# Minibinder recognition of a PepSY-like domain

The target is a beta-lactamase-inhibitor-like PepSY-like domain-containing protein from Cytophagales.

Target sequence: MSSVRILFFASLCCYMLQACQTRTTTDATAVDSTRIGSTDAPPTAVQLTDRLTNLGLTTDSDWRGISLGDAFSTVKGKEKGEPFESDAEHAGYTVEFSNLESADVLYYQTNQNVSAIDADLYLNTKQSAEAHQTDLRAYFTSRYGMPKPANGGLSWSASGKTVTLRDVSKGKDYGLKISIVGGEFRGR

Starting minibinder: DYYDNGGYSEEKRALIKKFFRLFRRKYRDYVDSEEYHEAFEYYVDLFEEMAKEVPYEELKEYMEEILQ

In silico complex, binder last:
Amino acid sequence: MSSVRILFFASLCCYMLQACQTRTTTDATAVDSTRIGSTDAPPTAVQLTDRLTNLGLTTDSDWRGISLGDAFSTVKGKEKGEPFESDAEHAGYTVEFSNLESADVLYYQTNQNVSAIDADLYLNTKQSAEAHQTDLRAYFTSRYGMPKPANGGLSWSASGKTVTLRDVSKGKDYGLKISIVGGEFRGR
Amino acid sequence: DYYDNGGYSEEKRALIKKFFRLFRRKYRDYVDSEEYHEAFEYYVDLFEEMAKEVPYEELKEYMEEILQ
């Protein structure tokens, strides 16, 4: 068996997928105030599991040690390796974690500061997707309060940020999309 | 009831995972569409079968042609 049929259906399907998705950005002053260092009986602890620590999440940054409003130049020092894409607006990094699971993380800049973060998680099984989603839901809720339904997922709006979490799994495709966007930076 | 412990090497399994990372990256704006998911499932089934019979380098070249 030496030949394999080449099918172009995926390319043709992608041509038909040019519908625009409108992203709404809210105005934000990013003050990420986790009550670290307070000892007076703060009852709320950020729920950070070992699974999320393996993604590099922390209790006091927006994503992997990086927060909206940080100087964009610091992203290169925090992420490993070469970006898989980079231009004047953003840089994308691949993060690999256990069992051939990975994420693509896009950091966007406005006026040389991080203004948005998009993360796509590529997960191997339904169980992994459900576990990550459960952990992320608890993590974002512990940081930002109760979510609202939005765009087939959940949205948290707090501290001038909008965080969304969507399960984009279907069939044999297991994935989560996370978006962290700040307020609108109008340079126009 | 599909088993993913299939009859092909770990190197080919890694190659297939890399393909779908790149495929999803390329079409990340379309992951909500039925057409995207139909194509995704088509290639899952195709590569699971090809990996059992097709040499690593031939599989890799085919995947690269699809992603261009």

All structures and changes in binding described here are predicted, not measured.

## The central loop and its flanking helices

Against the starting parent, D32S/F40E is predicted to make a far poorer binder. In the parent, loop residue D32 forms a salt bridge with target R166, and F40 on helix 2 rests against target D173. The variant has no reliable pose. Serine removes a charge partner and glutamate may repel D173, but the two effects cannot be separated.

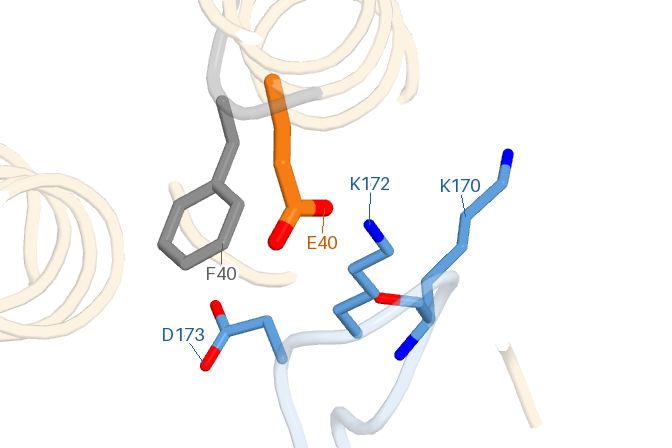
F40E near target K170, K172 and D173, with the old side chain gray, the new one orange and target residues blue. The close-ups each come from a single predicted structure, whose polar contacts are dashed; some don't hold up in repeat predictions, and the text doesn't count them.

The R25F design ranks far below the parent in predicted binding. R25, on helix 1, lies against target F84, hydrogen-bonds to T94 and pairs with D104. With phenylalanine, no dependable pose emerges. A ring could plausibly meet F84, but cannot replace the polar interactions.

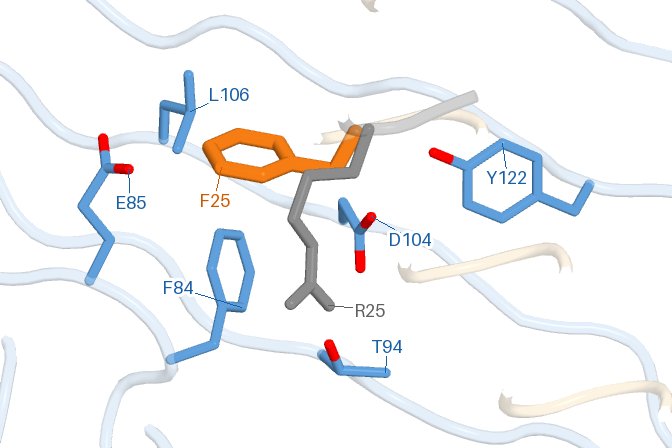
R25F beside target F84, T94 and D104.

When R25K is introduced into the parent, predicted binding declines. Lysine keeps the contacts with target F84, T94 and D104, yet the pose shifts. Binder R24 gains a salt bridge to target D120, while binder A14 and K17 leave target L100 and binder R21 leaves T94. Arginine's reach and shape therefore seem to matter along with its charge.

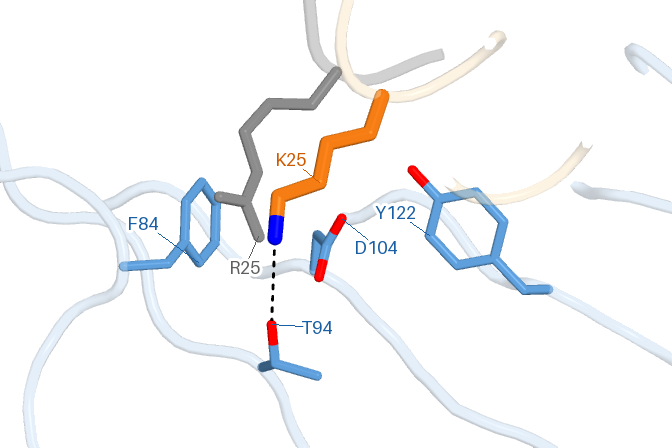
R25K with target F84, T94, D104 and Y122.

## Helix 2 and the target's K172 loop

All told, the F40H/E41D variant is predicted to bind more strongly, and it becomes the parent. H40 adds target K172 to the existing D173 contact. Where E41 only grazes target G171 and K172, the shorter D41 lies against K172 and hydrogen-bonds to its backbone. As the pose adjusts, binder R24 pairs with target D120 and binder H37 reaches D173, though binder V31 leaves V168 and K177. The new hydrogen bond is a plausible contributor, but neither mutation is tested alone.

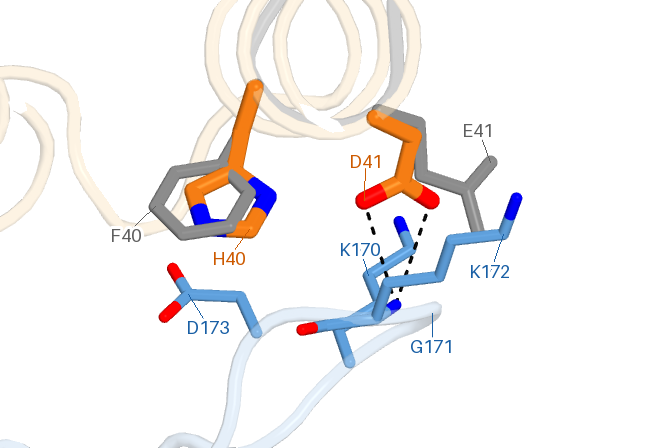
F40H/E41D near target K172 and D173, with the old binder laid onto the new pose.

Relative to this parent, D4Y/H40F gives a better predicted binder and is carried forward. Loop position 4 makes no lasting target contact with either side chain, and the restored F40 touches target K172 and D173 just as histidine does. Elsewhere, binder V31 regains target V168 and K177 and binder Y36 hydrogen-bonds to D173, while the R24 bridge to D120 disappears. Histidine is evidently dispensable, although the source of the gain is unresolved.

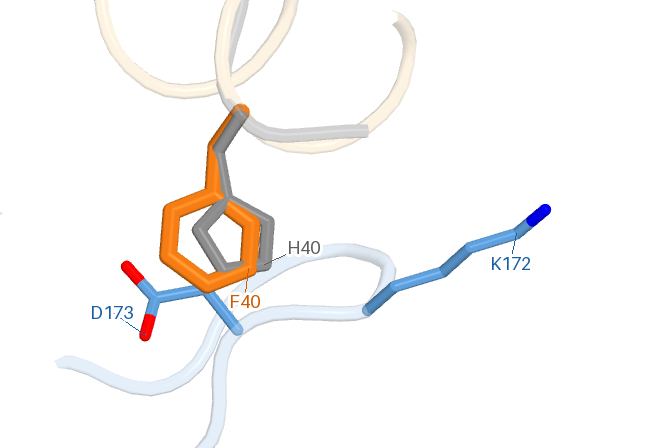
H40F beside target K172 and D173, with the old binder laid onto the new pose.

The E35Y design roughly matches the parent in predicted binding and is not kept. E35, on helix 2, only brushes target L17, whereas tyrosine settles against target A19. This added contact with the target's hydrophobic helix brings no evident benefit.

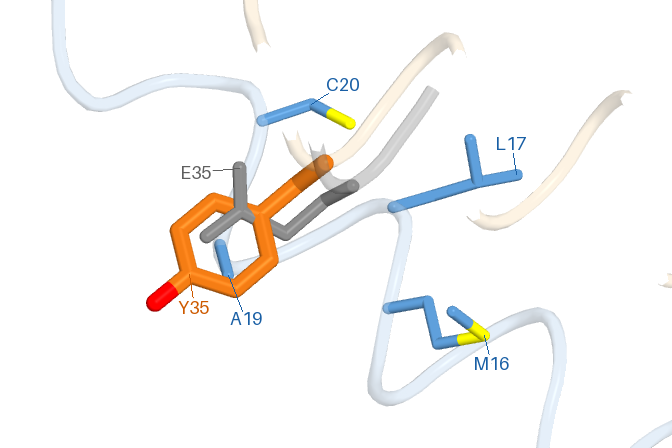
E35Y near target L17, A19 and C20.

## Along helix 1

With R13E in the parent, predicted binding holds steady, and the parent stays. The pose moves, but either side chain lies against target L100. A leucine offers no charge partner, which may explain why reversing the charge matters so little.

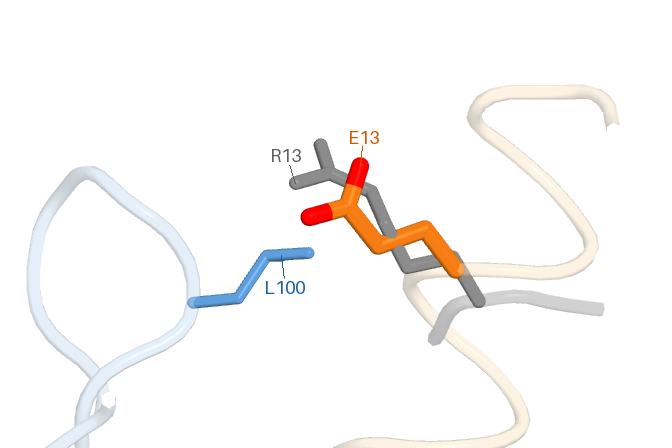
R13E beside target L100.

Overall, the R21K/R28A variant is expected to bind far more weakly. K21 keeps arginine's contact with target T94 and its salt bridge to E96, but loses Y122. In the loop after helix 1, A28 gives up the salt bridge to target E85. Binder V31 and D32 also lose their partners, suggesting that the whole loop comes unseated, though either mutation could be responsible.

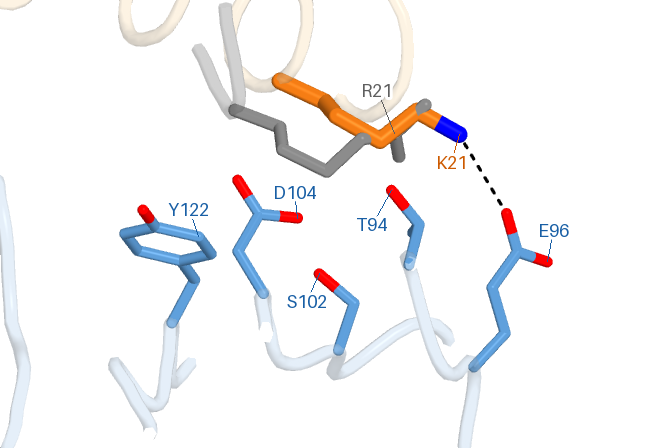
R21K with target T94, E96 and Y122.

Compared with the parent, F23K is predicted to leave a much poorer binder. F23 scarcely reaches target L17, and lysine makes no steady contact. In the shifted pose, binder R13 and K17 leave target L100, and K17 trades its hydrogen bond to the N124 side chain for backbone bonds to N124 and K172. So small a direct contact hardly explains the loss; the ring may instead support the binder's own core, where a charge would be costly.

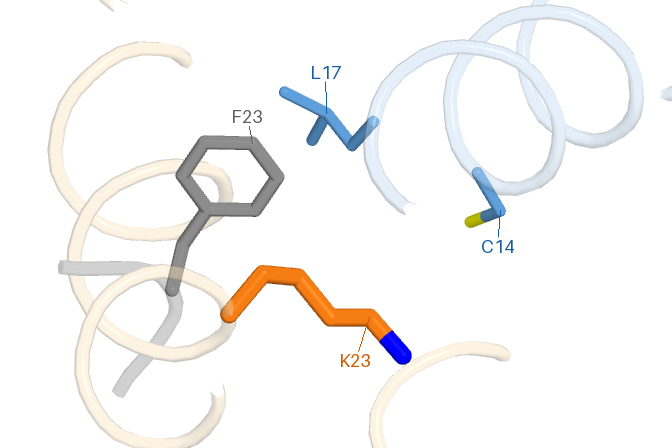
F23K near target C14 and L17.

## Around target K170 and D173

The E35Y/H37T design stands about level with the parent in predicted binding and is set aside. Y35 finds no steady partner this time. On the same helix, T37 keeps histidine's contact with target K170 but loses D173. Binder V31 leaves target V168 and K177, while binder R21 hydrogen-bonds to S102 and binder R24 engages D120 and the L121 backbone. These gains and losses may offset each other.

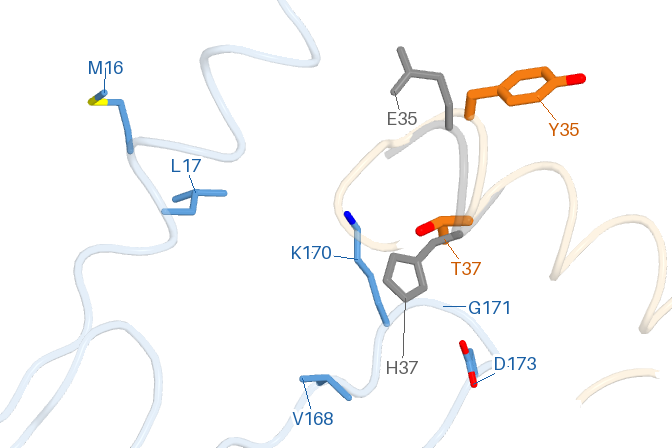
E35Y/H37T with target L17, K170 and D173.

When R24F/E34T enters the parent, predicted binding falls sharply. R24, on helix 1, lies against target Y122 and pairs with D173, whereas E34, on helix 2, only grazes K170. The variant cannot be placed with confidence. Losing arginine's salt bridge is the likelier cause, but the design does not isolate it.

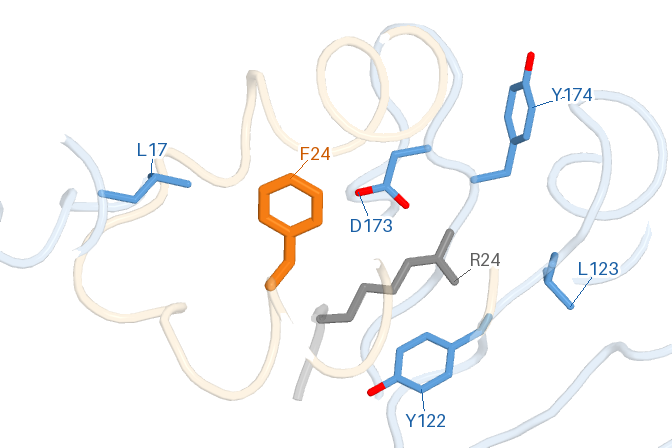
R24F near target Y122 and D173, with the variant laid onto the earlier design's pose.

On balance, the H37Q variant is predicted to bind more weakly. Glutamine retains target K170 but loses D173, and binder V31 leaves V168 and K177. New hydrogen bonds link binder R24 to the target's L121 backbone and the backbone of binder D32 to K170. The threonine design loses the same contacts without a penalty, so these losses alone do not explain the decline.

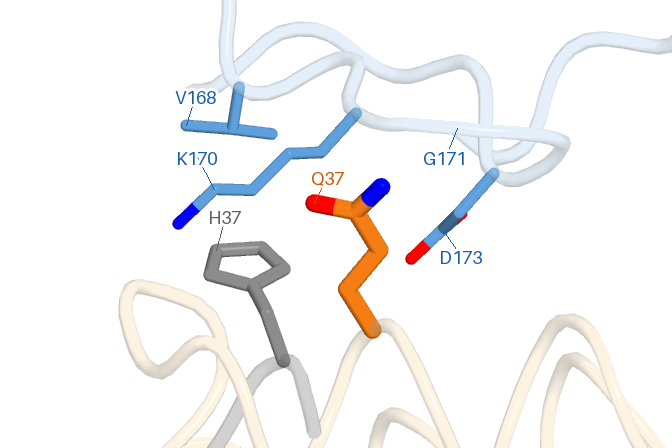
H37Q with target V168, K170 and D173.

## The L100 patch and the target's N-terminal region

Against the parent, K17A is predicted to produce a better binder, and it becomes the new parent. On helix 1, lysine touches target L100 and hydrogen-bonds to N124; alanine keeps only L100. Binder R13 and A14 also leave L100, while binder R24 gains a hydrogen bond to the target's L123 backbone. A small nonpolar side chain may let the helix seat more favorably.

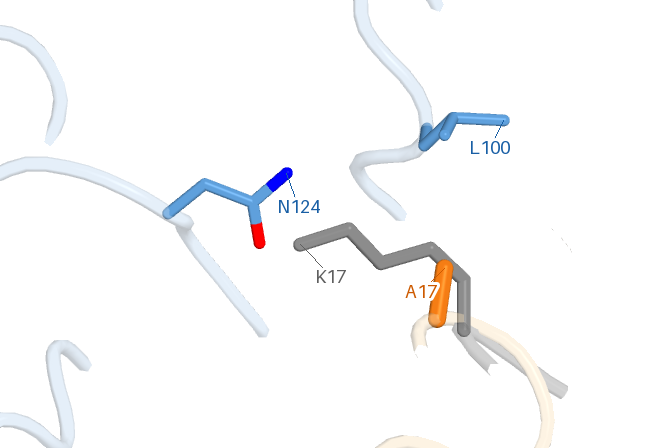
K17A beside target L100 and N124.

The E35P/E58L design is comparable to the parent in predicted binding and is not adopted. Proline drops the contact that E35 now makes with target A19, and leucine on helix 3 loses E58's glancing contacts with target M1 and I6. Binder Y27 and Y30 also leave target L17 and C20, respectively. These contacts appear to contribute little.

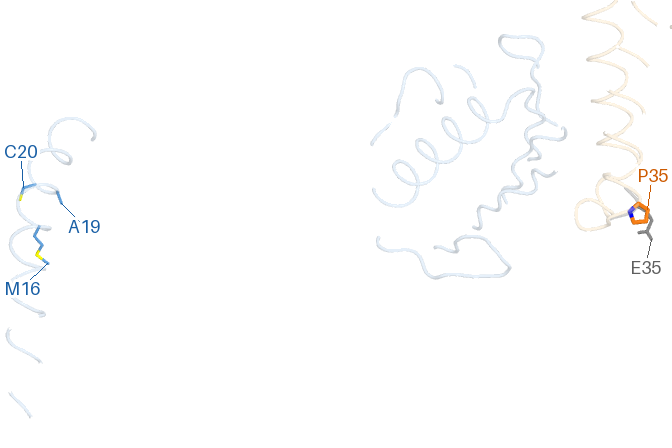
E35P near target M16, A19 and C20.

Once A17F/V54Q is introduced, predicted binding declines. F17 touches target N124 as well as L100, while loop position 54 has no steady target contact before or after. The pose shifts and binder Y27 leaves target L17. Like the lysine result, this fits a preference for a small residue at binder position 17, although an effect of V54Q on the fold cannot be excluded.

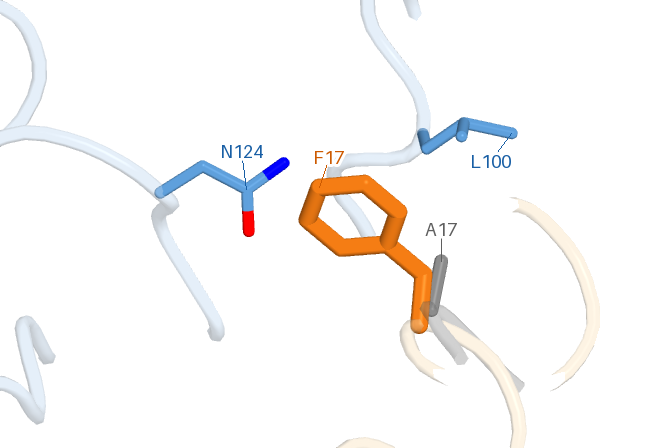
A17F beside target L100 and N124.

## The central loop and its edges

Taken together, R24I/R28H is predicted to bind far more weakly. In the parent, R24 rests on target Y122, pairs with D173 and hydrogen-bonds to the backbones of L123 and Y174, while R28 pairs with target E85. No credible pose remains. Isoleucine has no polar tip, and histidine is shorter than arginine and mostly neutral, so both changes could contribute.

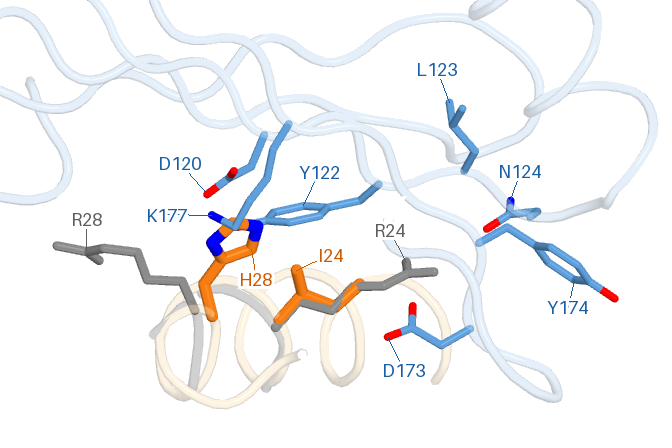
R24I/R28H near target Y122, L123, D173 and Y174, with the variant laid onto the earlier design's pose.

Set against the parent, D29S leaves predicted binding essentially unchanged and is not retained. This loop position loses its backbone hydrogen bond to target R23. Binder Y27, Y30 and V31 lose target L17, C20 and K177, respectively, while binder R13 regains L100 and binder H37 hydrogen-bonds to D173. The bond to R23 seems expendable.

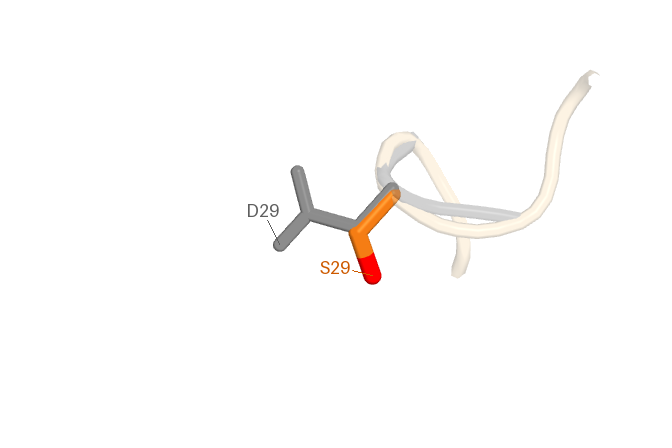
D29S with the old binder laid onto the new pose and no target residue close enough to be drawn.

The D29H/E34Y design also matches the parent in predicted binding, so the parent stands. H29 loses the same backbone bond, Y34 replaces the salt bridge E34 now makes to target K170 with a glancing contact, and binder Y30 leaves target C20. This bridge is absent in some parent poses, which suggests that it is peripheral.

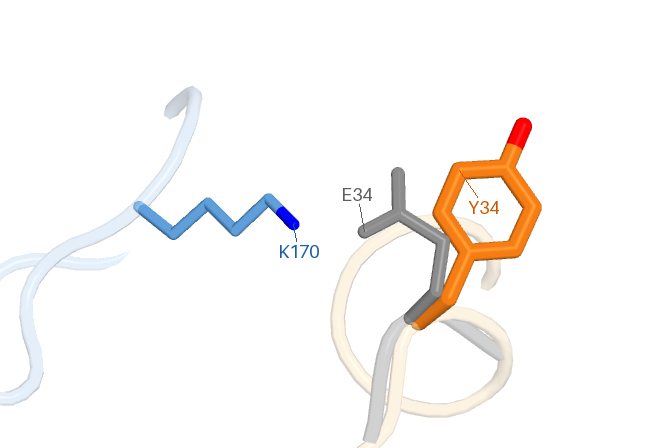
E34Y beside target K170.

## What the target favors

The best design carries D4Y/K17A/E41D, with F40 restored. It is predicted to bind far better than the starting design, and its interface is modelled with confidence.

Final sequence: DYYYNGGYSEEKRALIAKFFRLFRRKYRDYVDSEEYHEAFDYYVDLFEEMAKEVPYEELKEYMEEILQ

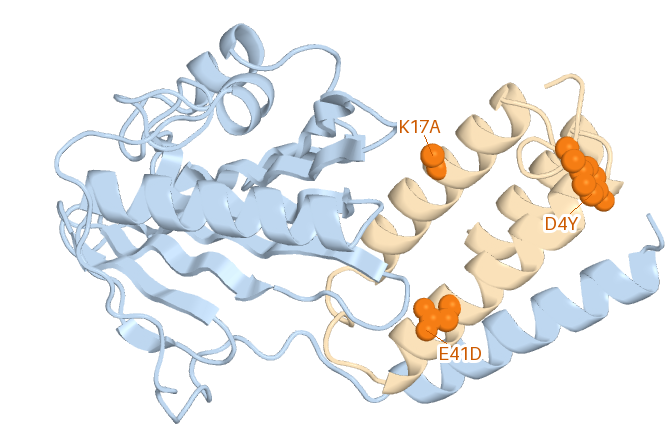
The final complex, with the target pale blue, the binder pale orange and side chains that differ from the start as orange spheres.

The predictions favor arginines along helix 1 and the following loop: binder R21 at target E96 and Y122, R24 at Y122 and D173, R25 at F84, T94 and D104, and R28 at E85. The evidence is clearest for R25, where even lysine falls short; the others are changed only in pairs. They also favor alanine at binder position 17, facing target L100, and phenylalanine at binder position 23, probably for the fold.

On the other side, the favored arrangement places binder D32 at target R166, H37 at K170 and D173, F40 at K172 and D173, and D41 at the K172 backbone. Binder positions 13, 29, 34, 35 and 58 tolerate the changes tried, with no predicted gain. The predictions argue against replacing the arginines, putting lysine at binder position 23 or glutamine at 37, and, less certainly, adding bulk at 17, removing the charge at 32 or placing an acid at 40.